Student: What is the target?

Tutor: It is a PH domain-containing protein from a bony vertebrate, and the sequence may cover just one domain. The site in question combines beta strands with neighbouring loops.

Student: The target sequence is: MQDCRVFSHNQLSGNLLRKFKNSNGWQKLWVVFTNFSLFFYKSHQDDYPLASLPLLGYSVTIPSDSENIHKDYVFKLHFKSHVYYFRSESEYSFERWMEVIRSATTSASRNQVPSRKETSPY

The starting binder, a nanobody, is: QVQLVESGGGLVQAGGSLRLSCAASRSSVIIDTMGWYRQAPGKQRELVADINYDGRTNYADSVKGRFTIARDNAKNTAYLQMNSLKPEDTAVYYCNAILELEGGRELWGQGTQVTVSS

The two are predicted to dock like this:
Amino acid sequence: MQDCRVFSHNQLSGNLLRKFKNSNGWQKLWVVFTNFSLFFYKSHQDDYPLASLPLLGYSVTIPSDSENIHKDYVFKLHFKSHVYYFRSESEYSFERWMEVIRSATTSASRNQVPSRKETSPY
Amino acid sequence: QVQLVESGGGLVQAGGSLRLSCAASRSSVIIDTMGWYRQAPGKQRELVADINYDGRTNYADSVKGRFTIARDNAKNTAYLQMNSLKPEDTAVYYCNAILELEGGRELWGQGTQVTVSS
Repeated sequence: MQDCRVFSHNQLSGNLLRKFKNSNGWQKLWVVFTNFSLFFYKSHQDDYPLASLPLLGYSVTIPSDSENIHKDYVFKLHFKSHVYYFRSESEYSFERWMEVIRSATTSASRNQVPSRKETSPY
Repeated sequence: QVQLVESGGGLVQAGGSLRLSCAASRSSVIIDTMGWYRQAPGKQRELVADINYDGRTNYADSVKGRFTIARDNAKNTAYLQMNSLKPEDTAVYYCNAILELEGGRELWGQGTQVTVSS
């Protein structure tokens, strides 16, 4: 099974690991990117998301060495006081997630892109 | 919506024990941190103990060795075992939960009174 799938130009799904705050633990989630938002599921077979994250206003970066994250393929989402760390399980998945998220966050900050589409991620 | 349901407070003699419980109303939500704060009359609310989803704990110095926090992630429920209680442990105890994937949303319980008589 691939660790991510590209459904269309603006859609991606796959497993990501989210870092717990104030912890060394990571939670594996099934993540769907669609309509400039991330939707988080327990598994790919679940019908309802556990949470969602609109990406408006976020920036995406690679964590610095000073953040003491000793894992490969980690990206950081940041907006004001909200900081999230995610990692992929492969370089391929990492590059795909970085592509779609950078495009979405750049568009949300300055450039014009099509406005929000329907929120059904399938 | 997610609410915190607290139980387990009451009156106890010094040296006694109490067990507080705090359950989230939905078991399917992601709760990063659960814990207790307490507020005694005339004092600021202070952290007592918290526990992250992966089981990592923090305790206030005043309760180390006497209190133990645990959580059941399947039930989204946290427990605070309070042993060797002292009169200075008397306070209203508030459950707290942090839902990081909901923008760091913080939930608070209604509070439960713990009174330790000498």

How should I read the results?

Tutor: All structures, and all verdicts on whether binding rises, falls or holds, are computed rather than measured. Numbering is sequential along each chain, with no antibody scheme. Each variant is a binder substitution made on the running best and compared with it. The starting nanobody has no reliably predicted pose.

Student: In which direction does L101I, in CDR3, push binding?

Tutor: Downward, by prediction, so leucine stays. Isoleucine is similarly hydrophobic but branches closer to the backbone. Neither design docks convincingly, so contacts cannot explain the difference.

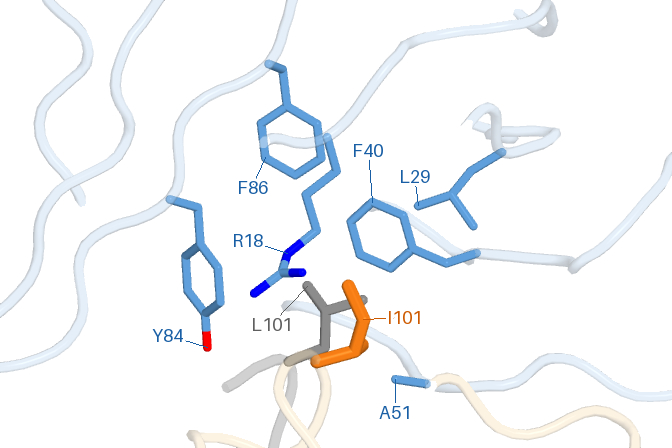
L101I near target R18, L29, F40 and Y84, with the old side chain gray, the new one orange and target residues blue. These views use one predicted model apiece and draw its polar contacts as dashes; the text counts only contacts that most of the models share.

Student: Would G103K, also in CDR3, be preferred over the running best?

Tutor: No; neither is predicted to bind better, and glycine remains. Adding a long, positively charged side chain leaves the pose just as uncertain.

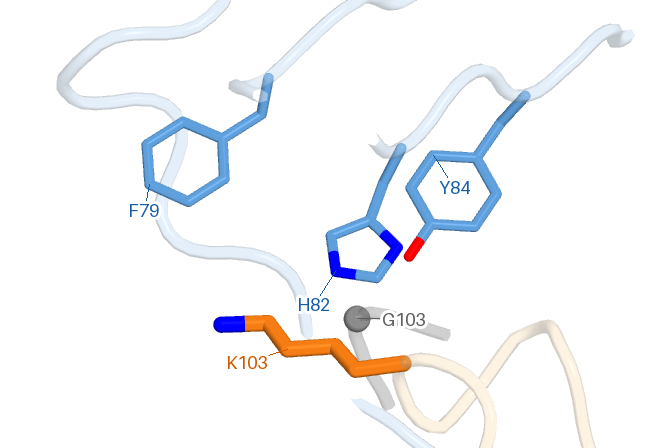
G103K with target F79, H82 and Y84.

Student: Would you keep Y53D, in CDR2, or drop it?

Tutor: Drop it; predicted binding suffers. An aromatic ring gives way to a small, charged side chain, but with no dependable pose for either design, no particular contact can be blamed.

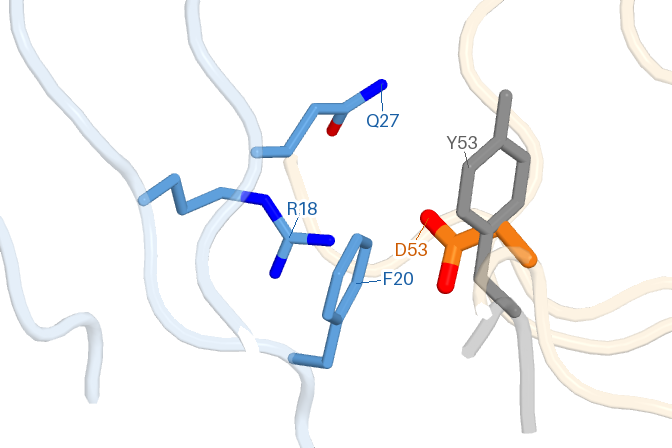
Y53D with target R18, F20 and Q27.

Student: Which way does I30S, in CDR1, move binding?

Tutor: Sharply upward in the predictions, and it becomes the running best. A credible pose appears where there was none, with binder S30 hydrogen bonding to target Q27 and resting against target L50. A small hydroxyl-bearing residue probably suits this spot because it can pair with the glutamine amide while taking little room.

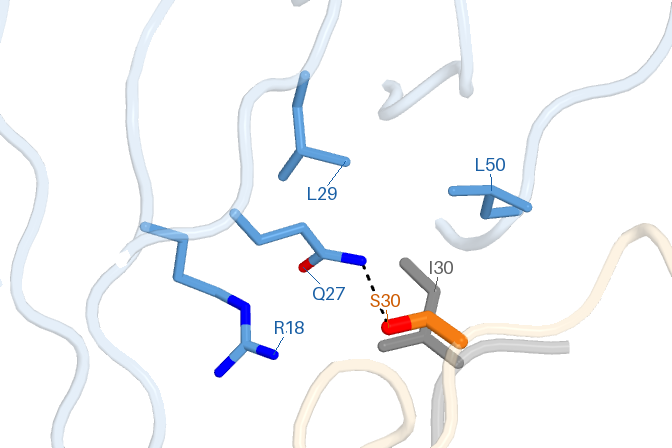
I30S with target R18, Q27, L29 and L50.

Student: Would G103T be preferred over that new running best?

Tutor: No, the reference is expected to bind far better. Binder G103 only grazes target H82 and Y84, yet with threonine the pose becomes unreliable. Such light contact does not explain so large a loss.

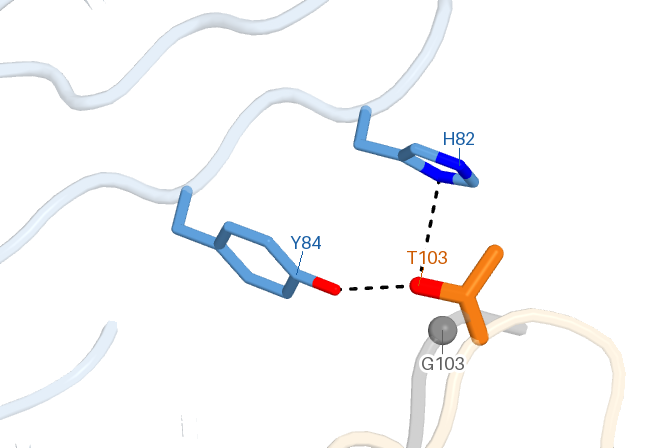
G103T with target H82 and Y84.

Student: Would you keep or drop the smaller G103A?

Tutor: Drop it; predicted binding falls steeply. One added methyl group beside target H82 and Y84 is enough to leave the docking uncertain. Glycine allows backbone shapes that other residues resist, which may matter here, though the contacts do not establish that.

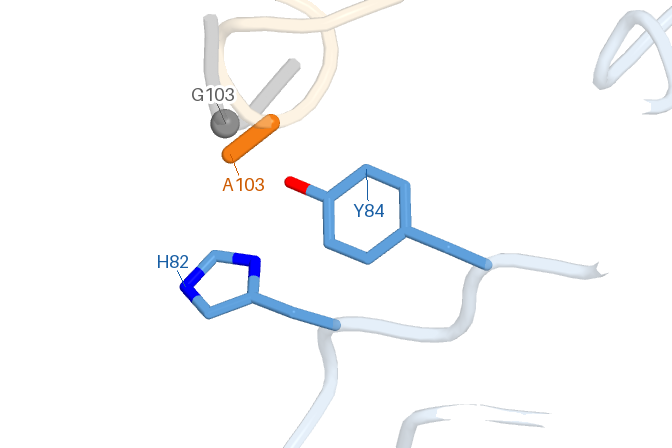
G103A with target H82 and Y84.

Student: What does Y53S do to binding?

Tutor: It is predicted to lower it greatly. Binder Y53 lies against F20 in a target loop, and with serine there is no trustworthy pose. Like the earlier aspartate, serine is short and polar, so it probably cannot cover that phenyl ring.

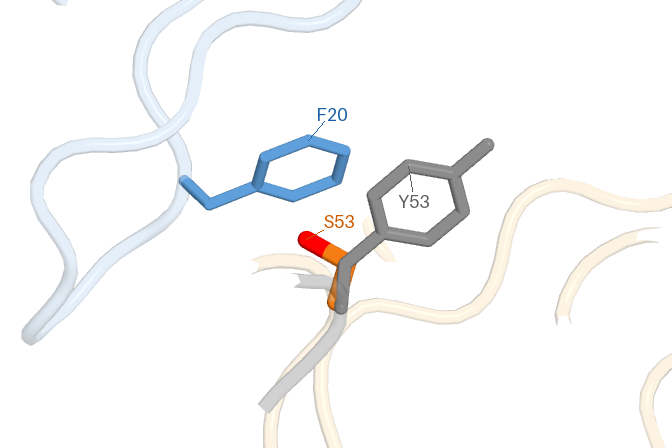
Y53S laid onto the earlier design's pose, with target F20.

Student: Would S28N, in CDR1, be preferred over the running best?

Tutor: Yes, it is predicted to bind better, and it carries forward alongside I30S. Serine merely brushes target L50, whereas asparagine hydrogen bonds to the backbone of target P49. Proline has no backbone NH, so the amide presumably donates to its carbonyl. That seems to outweigh the loss of packing between binder L101 and target A51.

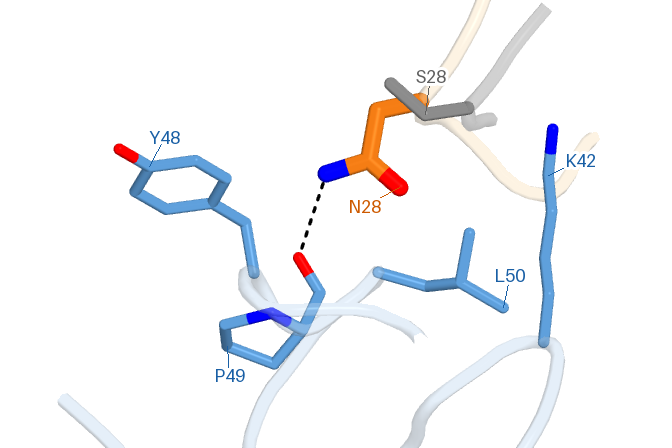
S28N with target K42, Y48, P49 and L50.

Student: Is N28T one to keep or to drop?

Tutor: Drop it; modelled binding weakens. The bond to the target P49 backbone disappears, leaving only faint contact with target L50. Threonine's hydroxyl, like serine's, probably sits too near its own backbone to reach.

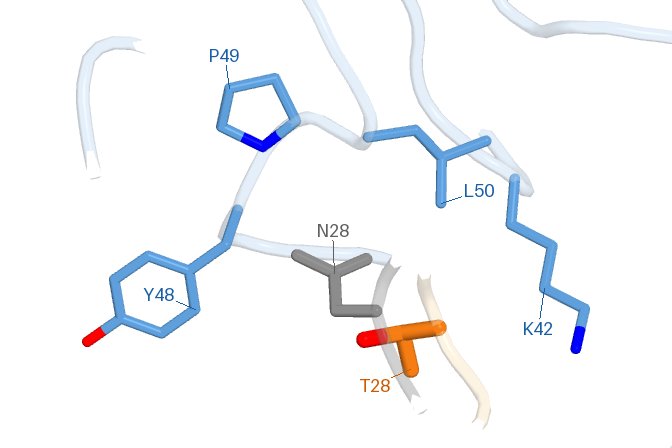
N28T with target K42, Y48, P49 and L50.

Student: In which direction does S30Y push binding?

Tutor: Far downward, by prediction. Tyrosine retains serine's hydrogen bond to target Q27, adds one to target R18, and packs against target Q27 and L50. Binder D54 also gains contact with target F20. However, binder N28 loses its bond to target P49. The large ring may displace CDR1, so that added contacts come with a poorer overall fit.

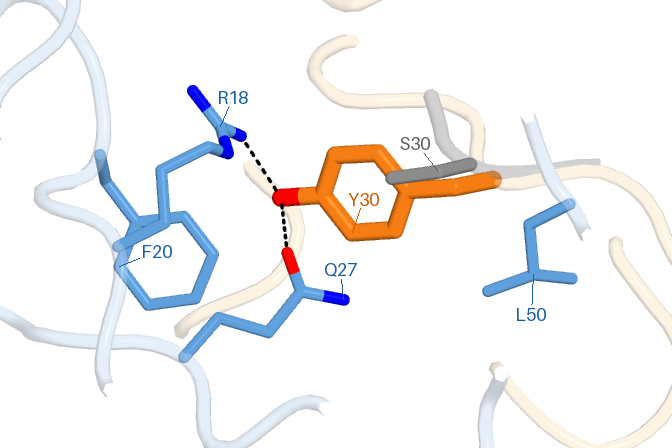
S30Y with target R18, F20, Q27 and L50.

Student: Would V29W, also in CDR1, be preferred over the running best?

Tutor: No, the reference has the better predicted binding. Binder V29 just skims target L50, and tryptophan finds no stable target contact. Binder D54 gains packing with target S23 and a hydrogen bond to the target N24 backbone, and binder L101 regains target A51. But the bond from binder N28 to target P49 is lost again, suggesting that bulk here shifts the loop.

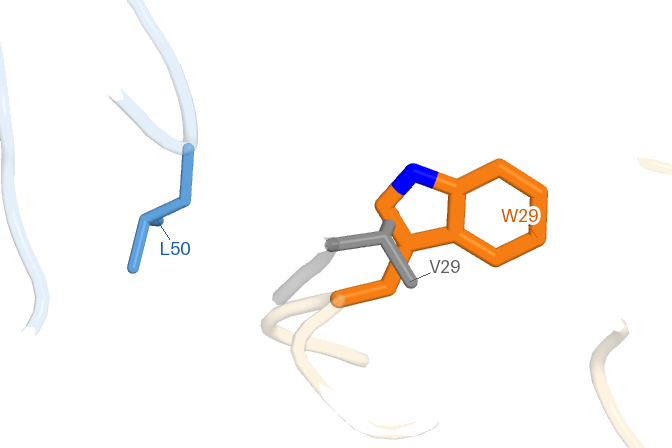
V29W with target L50.

Student: Would you keep G103Y or drop it?

Tutor: Either way; predicted binding hardly shifts, so the running best retains glycine. In this design the backbone of binder G103 hydrogen bonds to target H82 and Y84. Tyrosine trades those bonds for packing against target L53 and H82. The position therefore does not simply exclude large residues. Perhaps the ring repays a cost that alanine and threonine cannot, though those were tried before S28N.

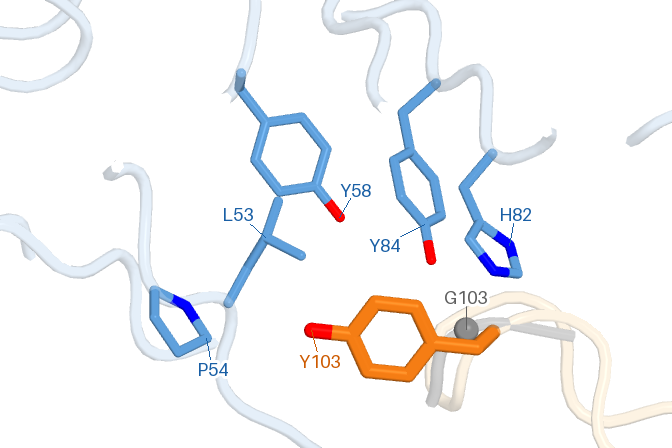
G103Y with target L53, P54, Y58, H82 and Y84.

Student: Where does Y53I take binding?

Tutor: Nowhere; the prediction stays about level, and tyrosine remains. Isoleucine leans on target F20 as tyrosine does, suggesting that nonpolar surface matters more than an aromatic ring. In CDR3, binder E100 gains a hydrogen bond to target H82 and the binder L101 backbone gains one to target Y84, while binder G103 loses its bond to H82.

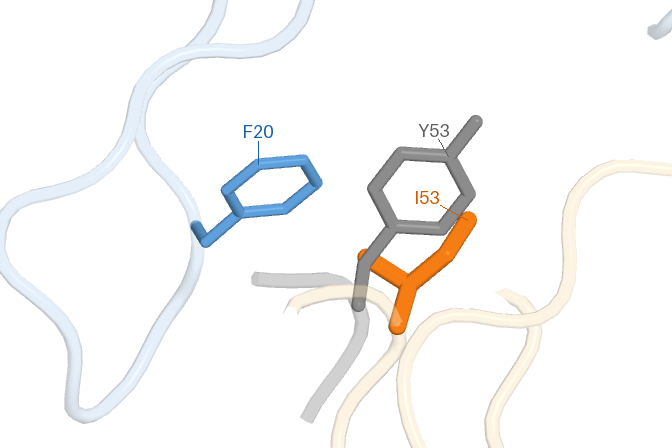
Y53I with target F20.

Student: Would Y53M be preferred over the running best?

Tutor: Yes, it is expected to bind better, and it joins I30S and S28N. Methionine preserves the packing against target F20 and also reaches target Q27, while neighbouring binder D54 now meets F20 too. A flexible, unbranched hydrophobic chain probably follows this surface more closely than tyrosine or isoleucine can.

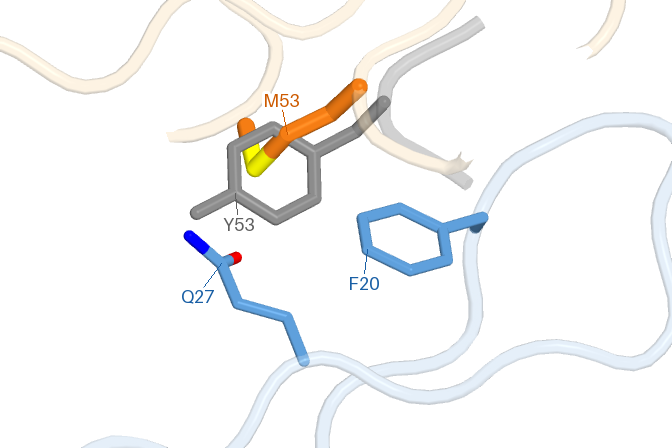
Y53M with target F20 and Q27.

Student: Would you keep or drop S30F?

Tutor: Drop it; predicted binding suffers badly. Phenylalanine lies against target L29 and L50 but cannot make serine's hydrogen bond to target Q27. Binder M53 also loses Q27, and binder L101 gives up target L29 while gaining target A51 and Y84. Since tyrosine keeps the Q27 bond and also fares poorly, size is probably part of the trouble.

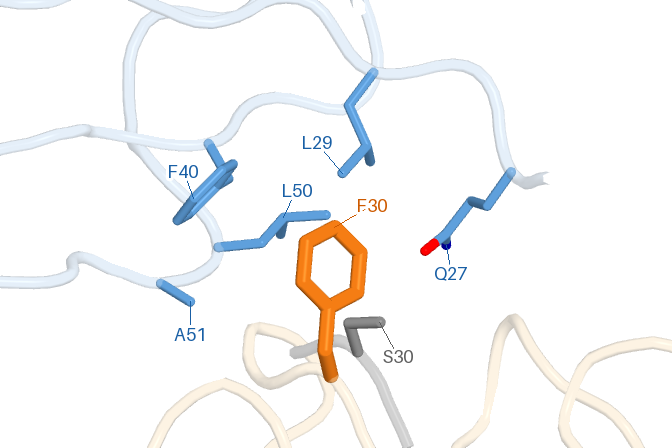
S30F with target Q27, L29, F40, L50 and A51.

Student: Which way does N28I push binding?

Tutor: Steeply downward in the model, so asparagine stays. Isoleucine's side chain cannot replace the hydrogen bond to the target P49 backbone, and no convincing pose remains. That bond may help to position CDR1.

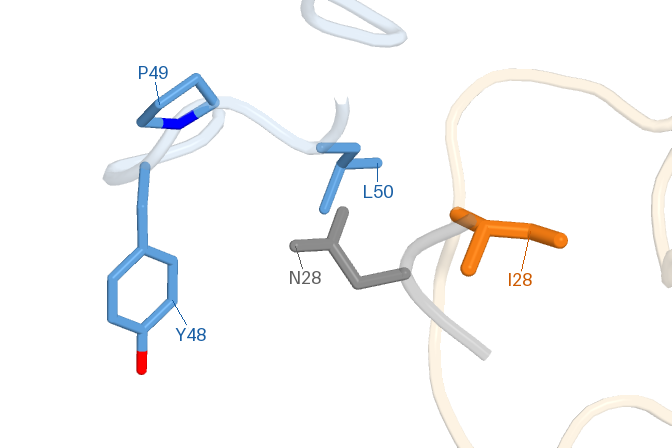
N28I with target Y48, P49 and L50.

Student: Would L101H be preferred over the running best?

Tutor: No, the reference is predicted to bind much better. Binder L101 nestles against target R18, L29 and F40, and with histidine the pose is no longer dependable. Leucine, phenylalanine and the hydrocarbon stem of arginine offer a largely greasy patch, which probably suits a polar ring poorly.

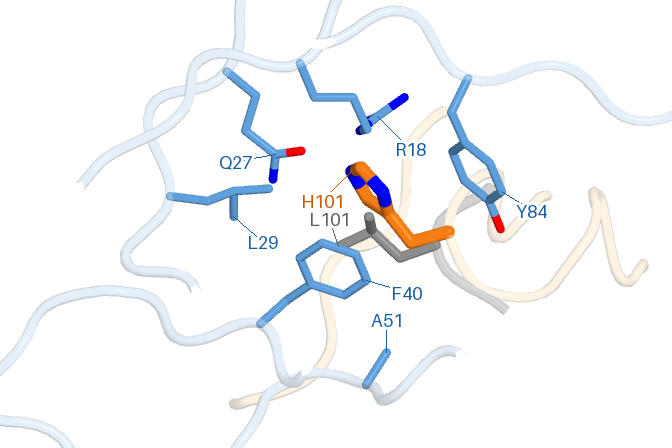
L101H laid onto the earlier design's pose, with target R18, L29, F40 and Y84.

Student: Keep or drop N28L?

Tutor: Drop it; expected binding falls a long way. The bond to target P49 gives way to a glancing contact with target L50, and binder L101 loses target L29. Leucine resembles asparagine in size and branching, so the amide's hydrogen bonding appears to matter more than its shape.

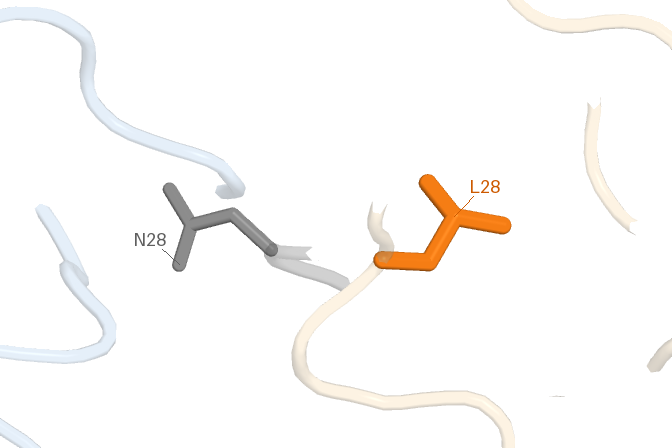
N28L with the old binder laid onto the new pose, and no target residue near enough to draw.

Student: In which direction does L101E push binding?

Tutor: Strongly downward, by prediction, so leucine is retained. In place of leucine's packing against target R18, L29 and F40, there is no reliable pose. Glutamate could in principle pair with the arginine, but burying its charge beside the two hydrophobic residues probably costs too much.

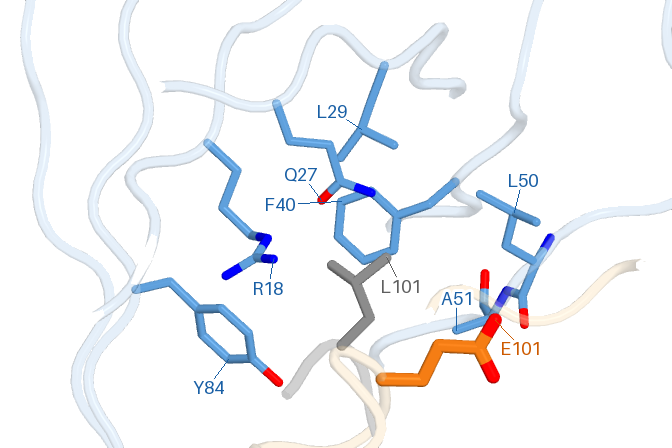
L101E laid onto the earlier design's pose, with target R18, L29, F40 and Y84.

Student: Which design is best overall?

Tutor: The one carrying S28N+I30S+Y53M. It is predicted to bind far better than the start, although confidence in its interface is only moderate.

Its sequence is: QVQLVESGGGLVQAGGSLRLSCAASRSNVSIDTMGWYRQAPGKQRELVADINMDGRTNYADSVKGRFTIARDNAKNTAYLQMNSLKPEDTAVYYCNAILELEGGRELWGQGTQVTVSS

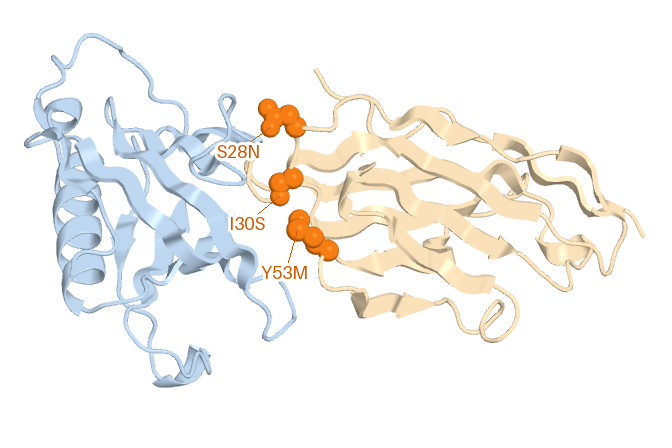
The final complex, with the target pale blue, the binder pale orange and side chains that differ from the start shown as orange spheres.

Student: What does this target want from a binder?

Tutor: In CDR1, the predictions favor compact hydrogen bonders: asparagine at 28 for the target P49 backbone, and serine at 30 for target Q27, beside L50. They disfavor shorter hydroxyl side chains or hydrophobic ones at 28, tryptophan in place of valine at 29, and isoleucine or aromatic rings at 30, even when a ring adds contacts.

In CDR2, they favor a sizeable hydrophobic residue at 53 against target F20. Methionine, which also reaches target Q27, does best, and short polar residues do poorly.

In CDR3, they favor leucine at 101 against target R18, L29 and F40, over histidine, glutamate or even isoleucine. Glycine at 103 lets the binder backbone hydrogen bond to target Y84. Tyrosine is tolerated there, but alanine and threonine are best avoided.

Other modelled contacts come from positions that were never varied, so their importance is untested. Binder D32 forms a salt bridge with target R18, and binder D54 touches target F20 and hydrogen bonds to target S23. Binder R56 bonds to the target N22 backbone, and the binder E100 backbone bonds to target Y84. Overall, the predictions favor well-fitted hydrophobic side chains at 53 and 101, supported by small, precisely placed polar ones at 28 and 30.